Designing a minibinder against an ABC transporter subunit

The target is an ABC-2 type transport system ATP-binding protein from Cytophagales, or possibly one domain of it: MIEIQNLSFGYAKNKPVFKNLNLSLKAGNIYGLLGENGSGKSSLMKIMAGLLFPQEGSCVVEGYRAQHREPGFLREMFFLPEEFHVSDLPLKDFVRTNAPFYPNFSQEQFQLYLKEFNIAEAENLSKLSYGQKKKVLIAFGIATNTHLLIMDEPTNGLDIPSKSQFRKVIASAIDENRVIIISTHQVRDLSGLIDPIIVIDQQEIIFNELLDDVSEKLSFRLLTKITEEDKVLYSEHSLKGTAAVLENTTGDFTKVDLELLFNAVLANKGRIREIFSDKKVAEDFQGE

Our starting binder has 82 residues: MDPEELRKLIIEVLVELQEKEDKKKYLKIAIKEIKKEFPDLPYSDVRLYLKSQAEMYGFDISIVKKLLEEIEEEEEEEEEEE

Co-folded model of the target and the binder:
């Protein structure tokens, strides 16, 4: 569980990045953190990893304030930044140096993930390409079995086969005690992998919803003609017609199109927020 | 080696390093202190642990790597002159 409460942060006094930010993340989920470049994705992830220090409020991960970087927090958090650097070592020495800091590290899982990525266990990190080094770090991060796993643009720079390998590995990595957060501006890379969806725009969280709730409230359709009776929130022209996001007034579920959803949320923040601001039916403790 | 004790010491050094004005002098002393606590670790492993943990936890990696490289180069030059 991650709790961010009334958090304010900025790199400079007169240029805030976050102001009074609130966010709650529950274990057992792969969260997609979506946003355009410059929206605040990396800053938010770095705050959760204890790399940036909020001026106000708190970020608490399993009872630890992330900014304090206590050993109990650090052993349960793994962060893959978008731009990374690794020492020139044989892969076995990398593992020997880093794995002891993660009490739940699984050598067996690490070897299985390296095999999925077609990376030989005997390799030297200095001889691997940037993409291969990223796969090693992804495999290692998953194999730590930390309760918090954060990946900033992990598919950026990967070819299509490598993105497919990544999806298989991440799908196997989730369990009921783990929070996985994956950021991207290339939303299609995470289709079918993530739930819930978080959208950050201009340093604000403007969307945080489960895919089932999205399907309940929105429809994703390919239309040949749009009428005024259609409650269109967003549309894009294509060769096959108009791809549209509409309010779901019929009760029929359509498959969520993550890229279309992301664009709709950015284009129509106000109406989307109204649609999702309805309270869920609370448990009724009164029947008298 | 007790990994939890080593990790605590490494993290403490990296946190303190951020606030020091003479970072290189502080880090030289800190490396010797770590070596005292863990005498079976070669200096190369101590430097590697500092680098690794700075990478993993996103301390200012460019500064840490630069300082460790400068310290290693100075030690090599001192050995050659002797």
């Amino acid at each position: 569980m991650i709790e961010i409460q009334n958090l304010s942060f900025g790199y400079a006094k007169n240029k805030p990045v976050f102001k009074n930010l609130n966010l709650s993340l529950k274990a057992g989920n792969i969260y997609g953190l979506l946003g355009e470049n410059g929206s605040g994705k990396s800053s938010l992830m770095k705050i959760m990893a204890g790399l940036l220090f909020p001026q106000e409020g708190s970020c608490v991960v399993e009872g630890y304030r992330a900014q304090h970087r206590e050993p109990g927090f650090l052993r349960e958090m793994f962060f893959l930044p978008e731009e990374f650097h690794v020492s020139d070592l044989p892969l076995k020495d990398f593992v020997r140096t880093n794995a002891p800091f993660y009490p739940n590290f699984s050598q067996e899982q690490f070897q299985l993930y390296l095999k999925e990525f077609n990376i030989a266990e005997a390799e030297n990190l200095s001889k691997l390409s940037y993409g291969q080094k990223k796969k090693v770090l992804i495999a290692f991060g998953i194999a730590t079995n930390t309760h918090l796993l954060i990946m900033d643009e992990p598919t950026n720079g990967l070819d299509i086969p490598s993105k497919s390998q990544f999806r298989k590995v991440i799908a196997s990595a989730i369990d009921e005690n783990r929070v996985i957060i994956i950021s991207t501006h290339q939303v299609r890379d995470l289709s079918g992998l993530i739930d819930p969806i978080i959208v950050i725009d201009q340093q604000e969280i403007i969307f945080n919803e489960l895919l089932d709730d999205v399907s309940e409230k929105l429809s994703f359709r390919l239309l040949t003609k749009i009428t005024e009776e259609d409650k269109v929130l967003y549309s894009e022209h294509s060769l096959k017609g108009t791809a549209a996001v509409l309010e779901n007034t019929t009760g029929d579920f359509t498959k969520v199109d993550l890229e279309l959803l992301f664009n709709a949320v950015l284009a129509n923040k106000g109406r989307i927020r109204e649609i999702f601001s309805d309270k869920k039916v609370a448990e009724d403790f009164q029947g008298e | 080696m007790d990994p939890e004790e080593l990790r605590k010491l490494i993290i403490e050094v990296l946190v303190e390093l951020q606030e020091k004005e003479d970072k290189k002098k502080y880090l030289k002393i800190a490396i010797k202190e770590i070596k005292k606590e863990f005498p079976d670790l070669p200096y190369s492993d101590v430097r590697l642990y500092l680098k690794s943990q700075a990478e993993m936890y996103g301390f200012d990696i460019s500064i840490v790597k630069k300082l460790l490289e400068e310290i290693e180069e100075e030690e090599e030059e001192e050995e050659e002159e002797e």

The target site includes a stretch from His68 to Arg75, a loop around His85, and a patch from Phe94 to Pro103, along with Leu51 and Phe78. The structures and binding effects we discuss may be plausible, but all are computed rather than measured. Each step alters the best design so far, which we call the parent sequence.

We begin with L48H and E55T in the binder's third helix. The starting design has no reliable placement on the target, so neither old residue has contacts we can trust. What happens to complex formation?

Prediction: It is essentially unaffected. The binder still finds no convincing position, and we drop both changes.

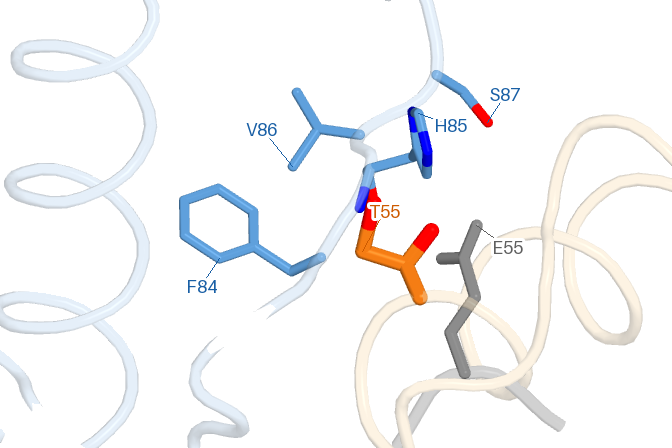
E55T beside target Phe84 to Ser87, with the old side chain gray, the new one orange and target residues blue. Only one of the repeated predictions is pictured each time, with dashes for its possible hydrogen bonds; some don't hold up in repeat predictions, and the text doesn't count them.

Now consider P3Y and R7H in the first helix, again with no trustworthy contacts to guide us. Are they worth making?

Prediction: Probably, yes. A large gain in binding is expected, and this becomes the parent sequence. Binder Tyr3 rests on target Pro100 and Phe101, and binder His7 on Phe101 and Tyr102. Rings plausibly suit this ring-rich patch, though we cannot divide the credit between the changes.

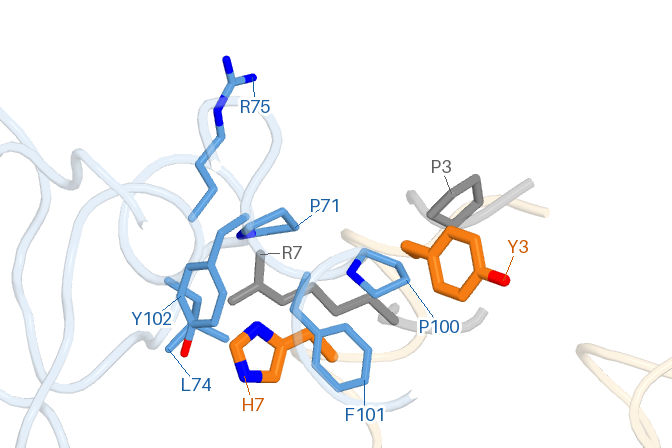
P3Y and R7H near target Leu74, Pro100, Phe101 and Tyr102.

Binder Glu12 only grazes target His68 and Arg69. Before we order E12D, does it hurt binding?

Prediction: No, it is expected to help greatly, and we keep it. Binder Asp12 forms a salt bridge with target Arg69. Since the charge is unchanged, the shorter side chain probably holds its carboxylate in a better position.

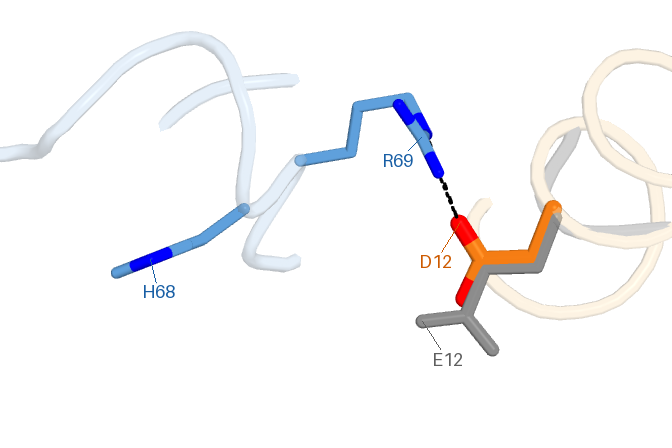
E12D beside target His68 and Arg69.

Binder His7 lies against target Phe101 and Tyr102, and binder Val15 against Arg69. How would you characterise H7R with V15A?

Prediction: Unfavourable. Modelled binding suffers, and the parent sequence stays. Arg7 keeps both aromatic contacts and hydrogen-bonds to target Tyr102 and the Leu74 backbone, but Ala15 hardly reaches Arg69. Despite some gains elsewhere, binder Ser52 and Glu55 lose hydrogen bonds to target Asn98 and His85, respectively. These losses may outweigh what arginine adds.

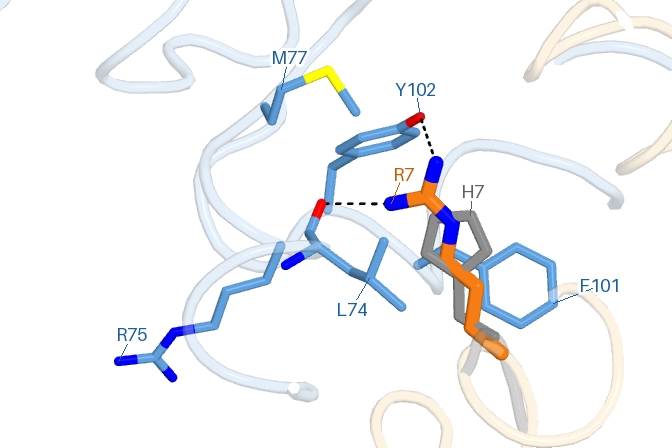
H7R among target Leu74, Phe101 and Tyr102.

Take Y3E, H7L, E55D and Y57F together. Binder Tyr3 and His7 cover the target's Phe101 patch, Glu55 hydrogen-bonds to target His85 and Ser87, and Tyr57 skims the surface around target Leu51. Is the target now held more firmly?

Prediction: No, far less firmly in the model, so we discard the set. Asp55 bonds to the target loop's backbone but loses the Ser87 side chain and the backbone-to-backbone pairing with His85. Leu7 gives up target Tyr102, and binder Ser52 releases Asn98. Any of these could contribute, even though Glu3 retains its position's contacts and Phe57 settles against target Leu51 and Met77.

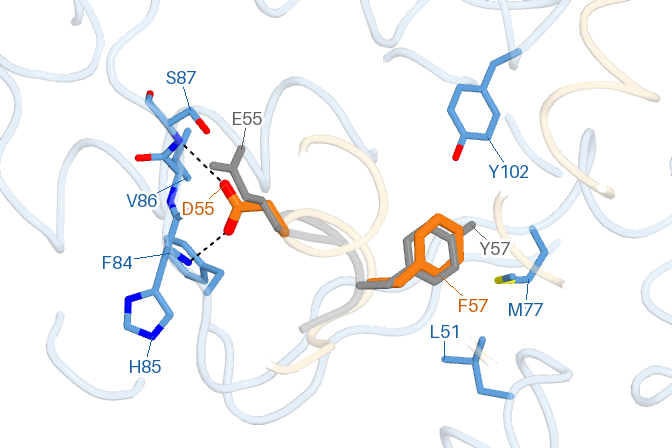
E55D and Y57F with target Leu51, Met77, His85 and Ser87.

Binder Tyr3 touches target Pro100 and Phe101, while binder Glu4 forms a salt bridge with Arg75. What do Y3V and E4D do to complex formation?

Prediction: They leave it about the same, and neither is kept. Val3 reaches only Pro100, Asp4 preserves the bridge, and binder His7 picks up target Leu74. Position 3 apparently can manage without a ring.

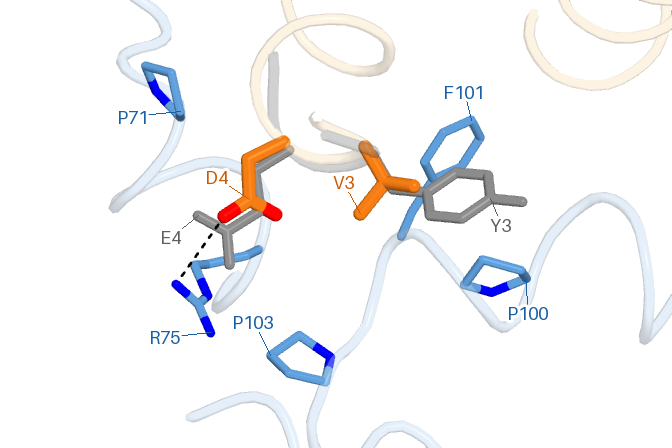
Y3V and E4D near target Arg75, Pro100 and Phe101.

This step combines L9E, S52Q, Y57L and V64I. Binder Ser52 hydrogen-bonds to target Asn98, Tyr57 brushes the target around Leu51, and binder Leu9 and Val64 make no lasting contact. Is it worth trying?

Prediction: Probably, yes. Binding is expected to improve, and all four changes enter the parent sequence. Gln52 bonds to target Thr97, which binder Leu48 no longer touches, and Leu57 nestles against target Leu51. Glu9 and Ile64 remain off the interface. Glutamine's reach and leucine's fit are plausible explanations, but neither is tested alone.

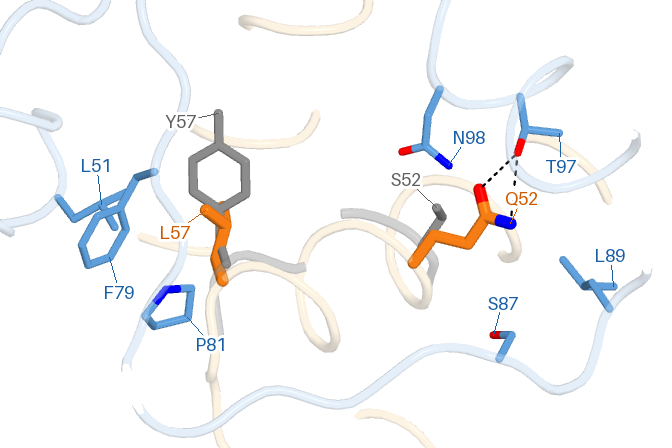
S52Q and Y57L with target Leu51, Thr97 and Asn98.

Binder Lys51 scarcely meets target Ser87, and binder Gln53 hydrogen-bonds to Asn98. If we put K51R and Q53H on the order sheet, does binding suffer?

Prediction: No, the computed effect is essentially neutral, and the parent sequence stands. Arg51 remains peripheral, while His53 trades the hydrogen bond for contact with target Phe101. Gains and losses here and elsewhere may cancel.

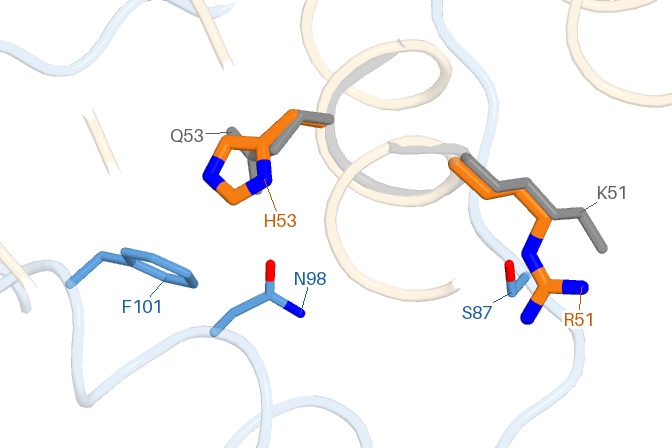
K51R and Q53H beside target Ser87, Asn98 and Phe101.

In the binder's first helix, Glu4 pairs with target Arg75, Leu6 touches target Phe101, and Asp12 and Val15 engage target Arg69. How would you describe the effect of E4Q, L6Y, D12G and V15I?

Prediction: Unfavourable. Computed binding weakens, and we leave these behind. Gln4 bonds to the backbone of target Pro100 and Phe101, Tyr6 stays on Phe101, and Ile15 extends to target Leu51 and Phe53. Yet both salt bridges disappear, and binder Lys8 exchanges its backbone hydrogen bonds for a bridge to target Glu70. Given the earlier E12D result, losing Asp12 is a likely contributor, and glycine may also loosen the helix.

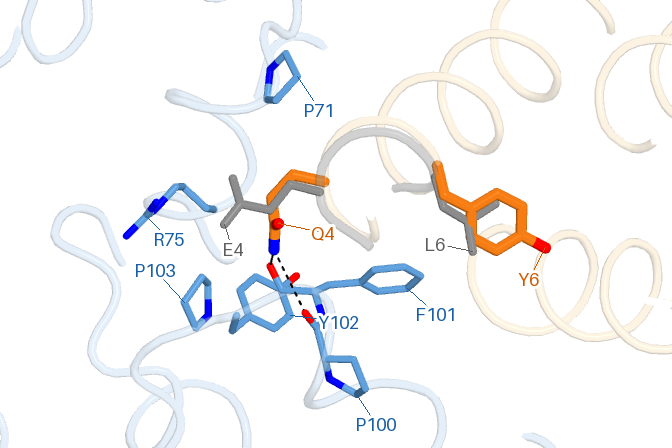
E4Q and L6Y near target Pro71, Arg75, Pro100 and Phe101.

Binder Lys8 hydrogen-bonds to the backbone of target His68 and Arg69 and lies across Pro71 and Leu74. Do you think K8M holds the target more firmly than the parent sequence does?

Prediction: No, about as firmly in the model, so lysine stays. Met8 loses the hydrogen bonds but keeps both nonpolar contacts, suggesting that packing provides much of this position's value.

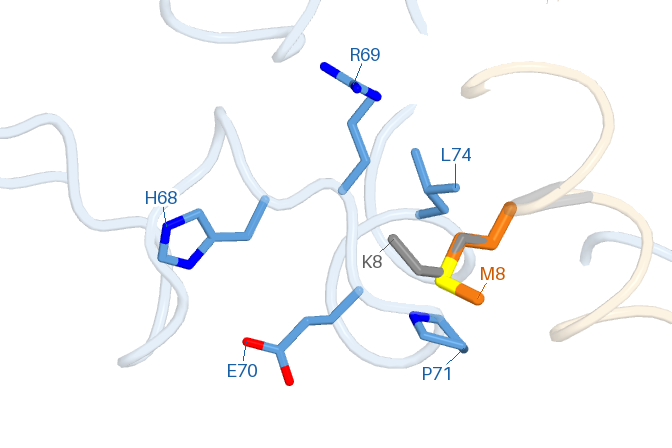
K8M among target His68, Arg69, Pro71 and Leu74.

E4R reverses the charge of binder Glu4, the salt-bridge partner of target Arg75. What do you expect for complex formation?

Prediction: It is virtually unchanged, and we retain glutamate. Arg4 lies against Arg75 despite their like charges, and binder Ile11 gains contact with target Leu74. This salt bridge seems to contribute little.

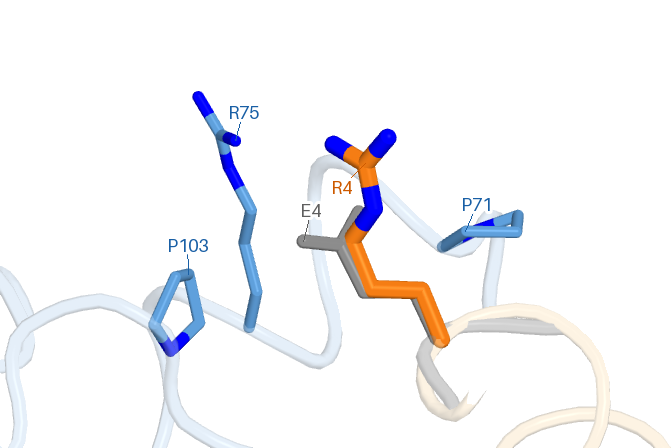
E4R beside target Pro71, Arg75 and Pro103.

Consider E4D, E5L, Y49H and M56N. On the binder, Glu4 pairs with target Arg75, Glu5 grazes Pro71, Tyr49 covers Thr97 and Phe101, and Met56 reaches Phe78, Phe94 and Asn98. Is the combination worthwhile?

Prediction: Not for binding, where little difference is expected, so we pass. Asp4 and His49 keep the same partners, and Leu5 has none. Asn56 loses the target's phenylalanines but hydrogen-bonds to Asn98, which may compensate.

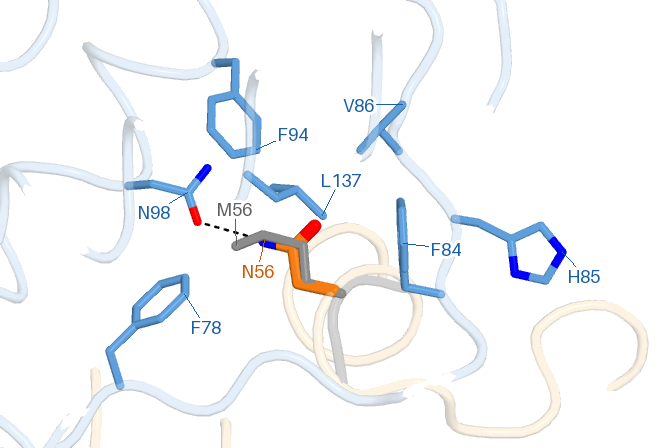
M56N among target Phe78, Phe94 and Asn98.

Binder Glu4 and Leu6 meet target Arg75 and Phe101, while binder Glu55 grips the His85 loop and Leu57 rests on target Leu51. Before we order E4D, L6V, E55H and L57K, do they hurt binding?

Prediction: Yes, modelled binding falls steeply, and none is kept. Asp4 and Val6 hold their partners. His55 touches target His85 but loses the hydrogen bonds to the loop, and Lys57 brings a charge to a largely nonpolar surface that it only skims. Because E4D is tolerated in other combinations, suspicion falls mainly on positions 55 and 57, though neither is isolated.

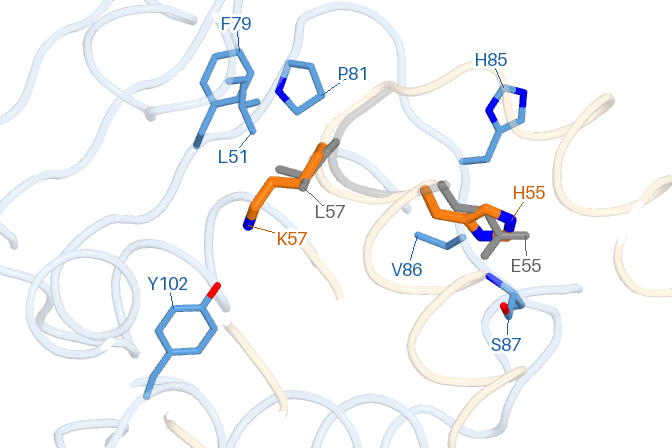
E55H and L57K with target Leu51, Phe79, His85 and Ser87.

Return to binder Met56, lying against target Phe78, Phe94 and Asn98. How would you characterise M56I?

Prediction: Neutral. Computed binding is about the same, and methionine stays. Ile56 touches only Phe94. The contacts do not explain why this costs so little, but the tolerance echoes what we see with asparagine.

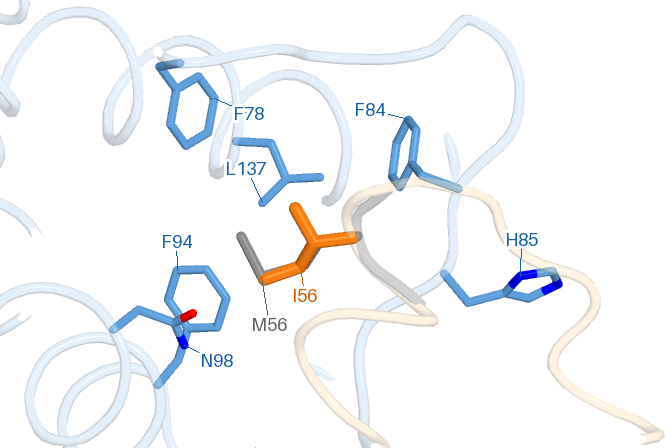
M56I near target Phe78, Phe94 and Asn98.

The best design, predicted to bind far better than the start, carries P3Y, R7H, L9E, E12D, S52Q, Y57L and V64I: MDYEELHKEIIDVLVELQEKEDKKKYLKIAIKEIKKEFPDLPYSDVRLYLKQQAEMLGFDISIIKKLLEEIEEEEEEEEEEE

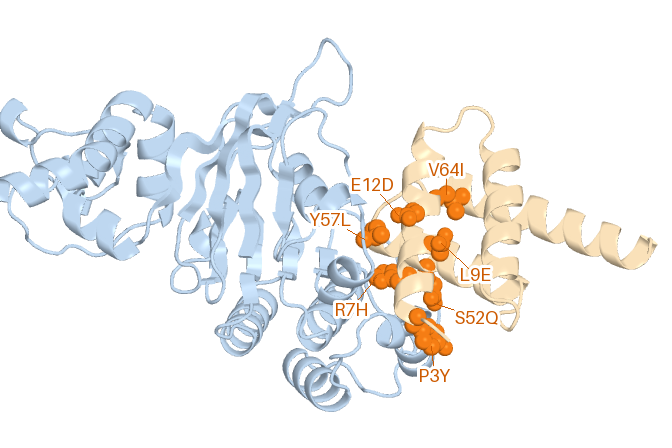
The final complex, with the target pale blue, the binder pale orange and side chains that differ from the start as orange spheres.

So what does this target want? On the binder's first helix, the predictions favour a short acid at position 12 facing target Arg69, the clearest single lesson. They also favour Tyr3 with His7 against the target's Pro100 to Tyr102 patch, although valine seems acceptable at 3. On the third helix, they favour Glu55 hydrogen-bonding to the target's His85 loop, a nonpolar Leu57 against target Leu51, and a polar Gln52 reaching target Thr97, all on the evidence of combined changes.

Binder positions 4, 8, 49, 51, 53 and 56 appear more forgiving. The predictions discourage combinations that remove Asp12, replace His7 or Glu55, trim Val15 or put lysine at 57, even when new contacts appear elsewhere.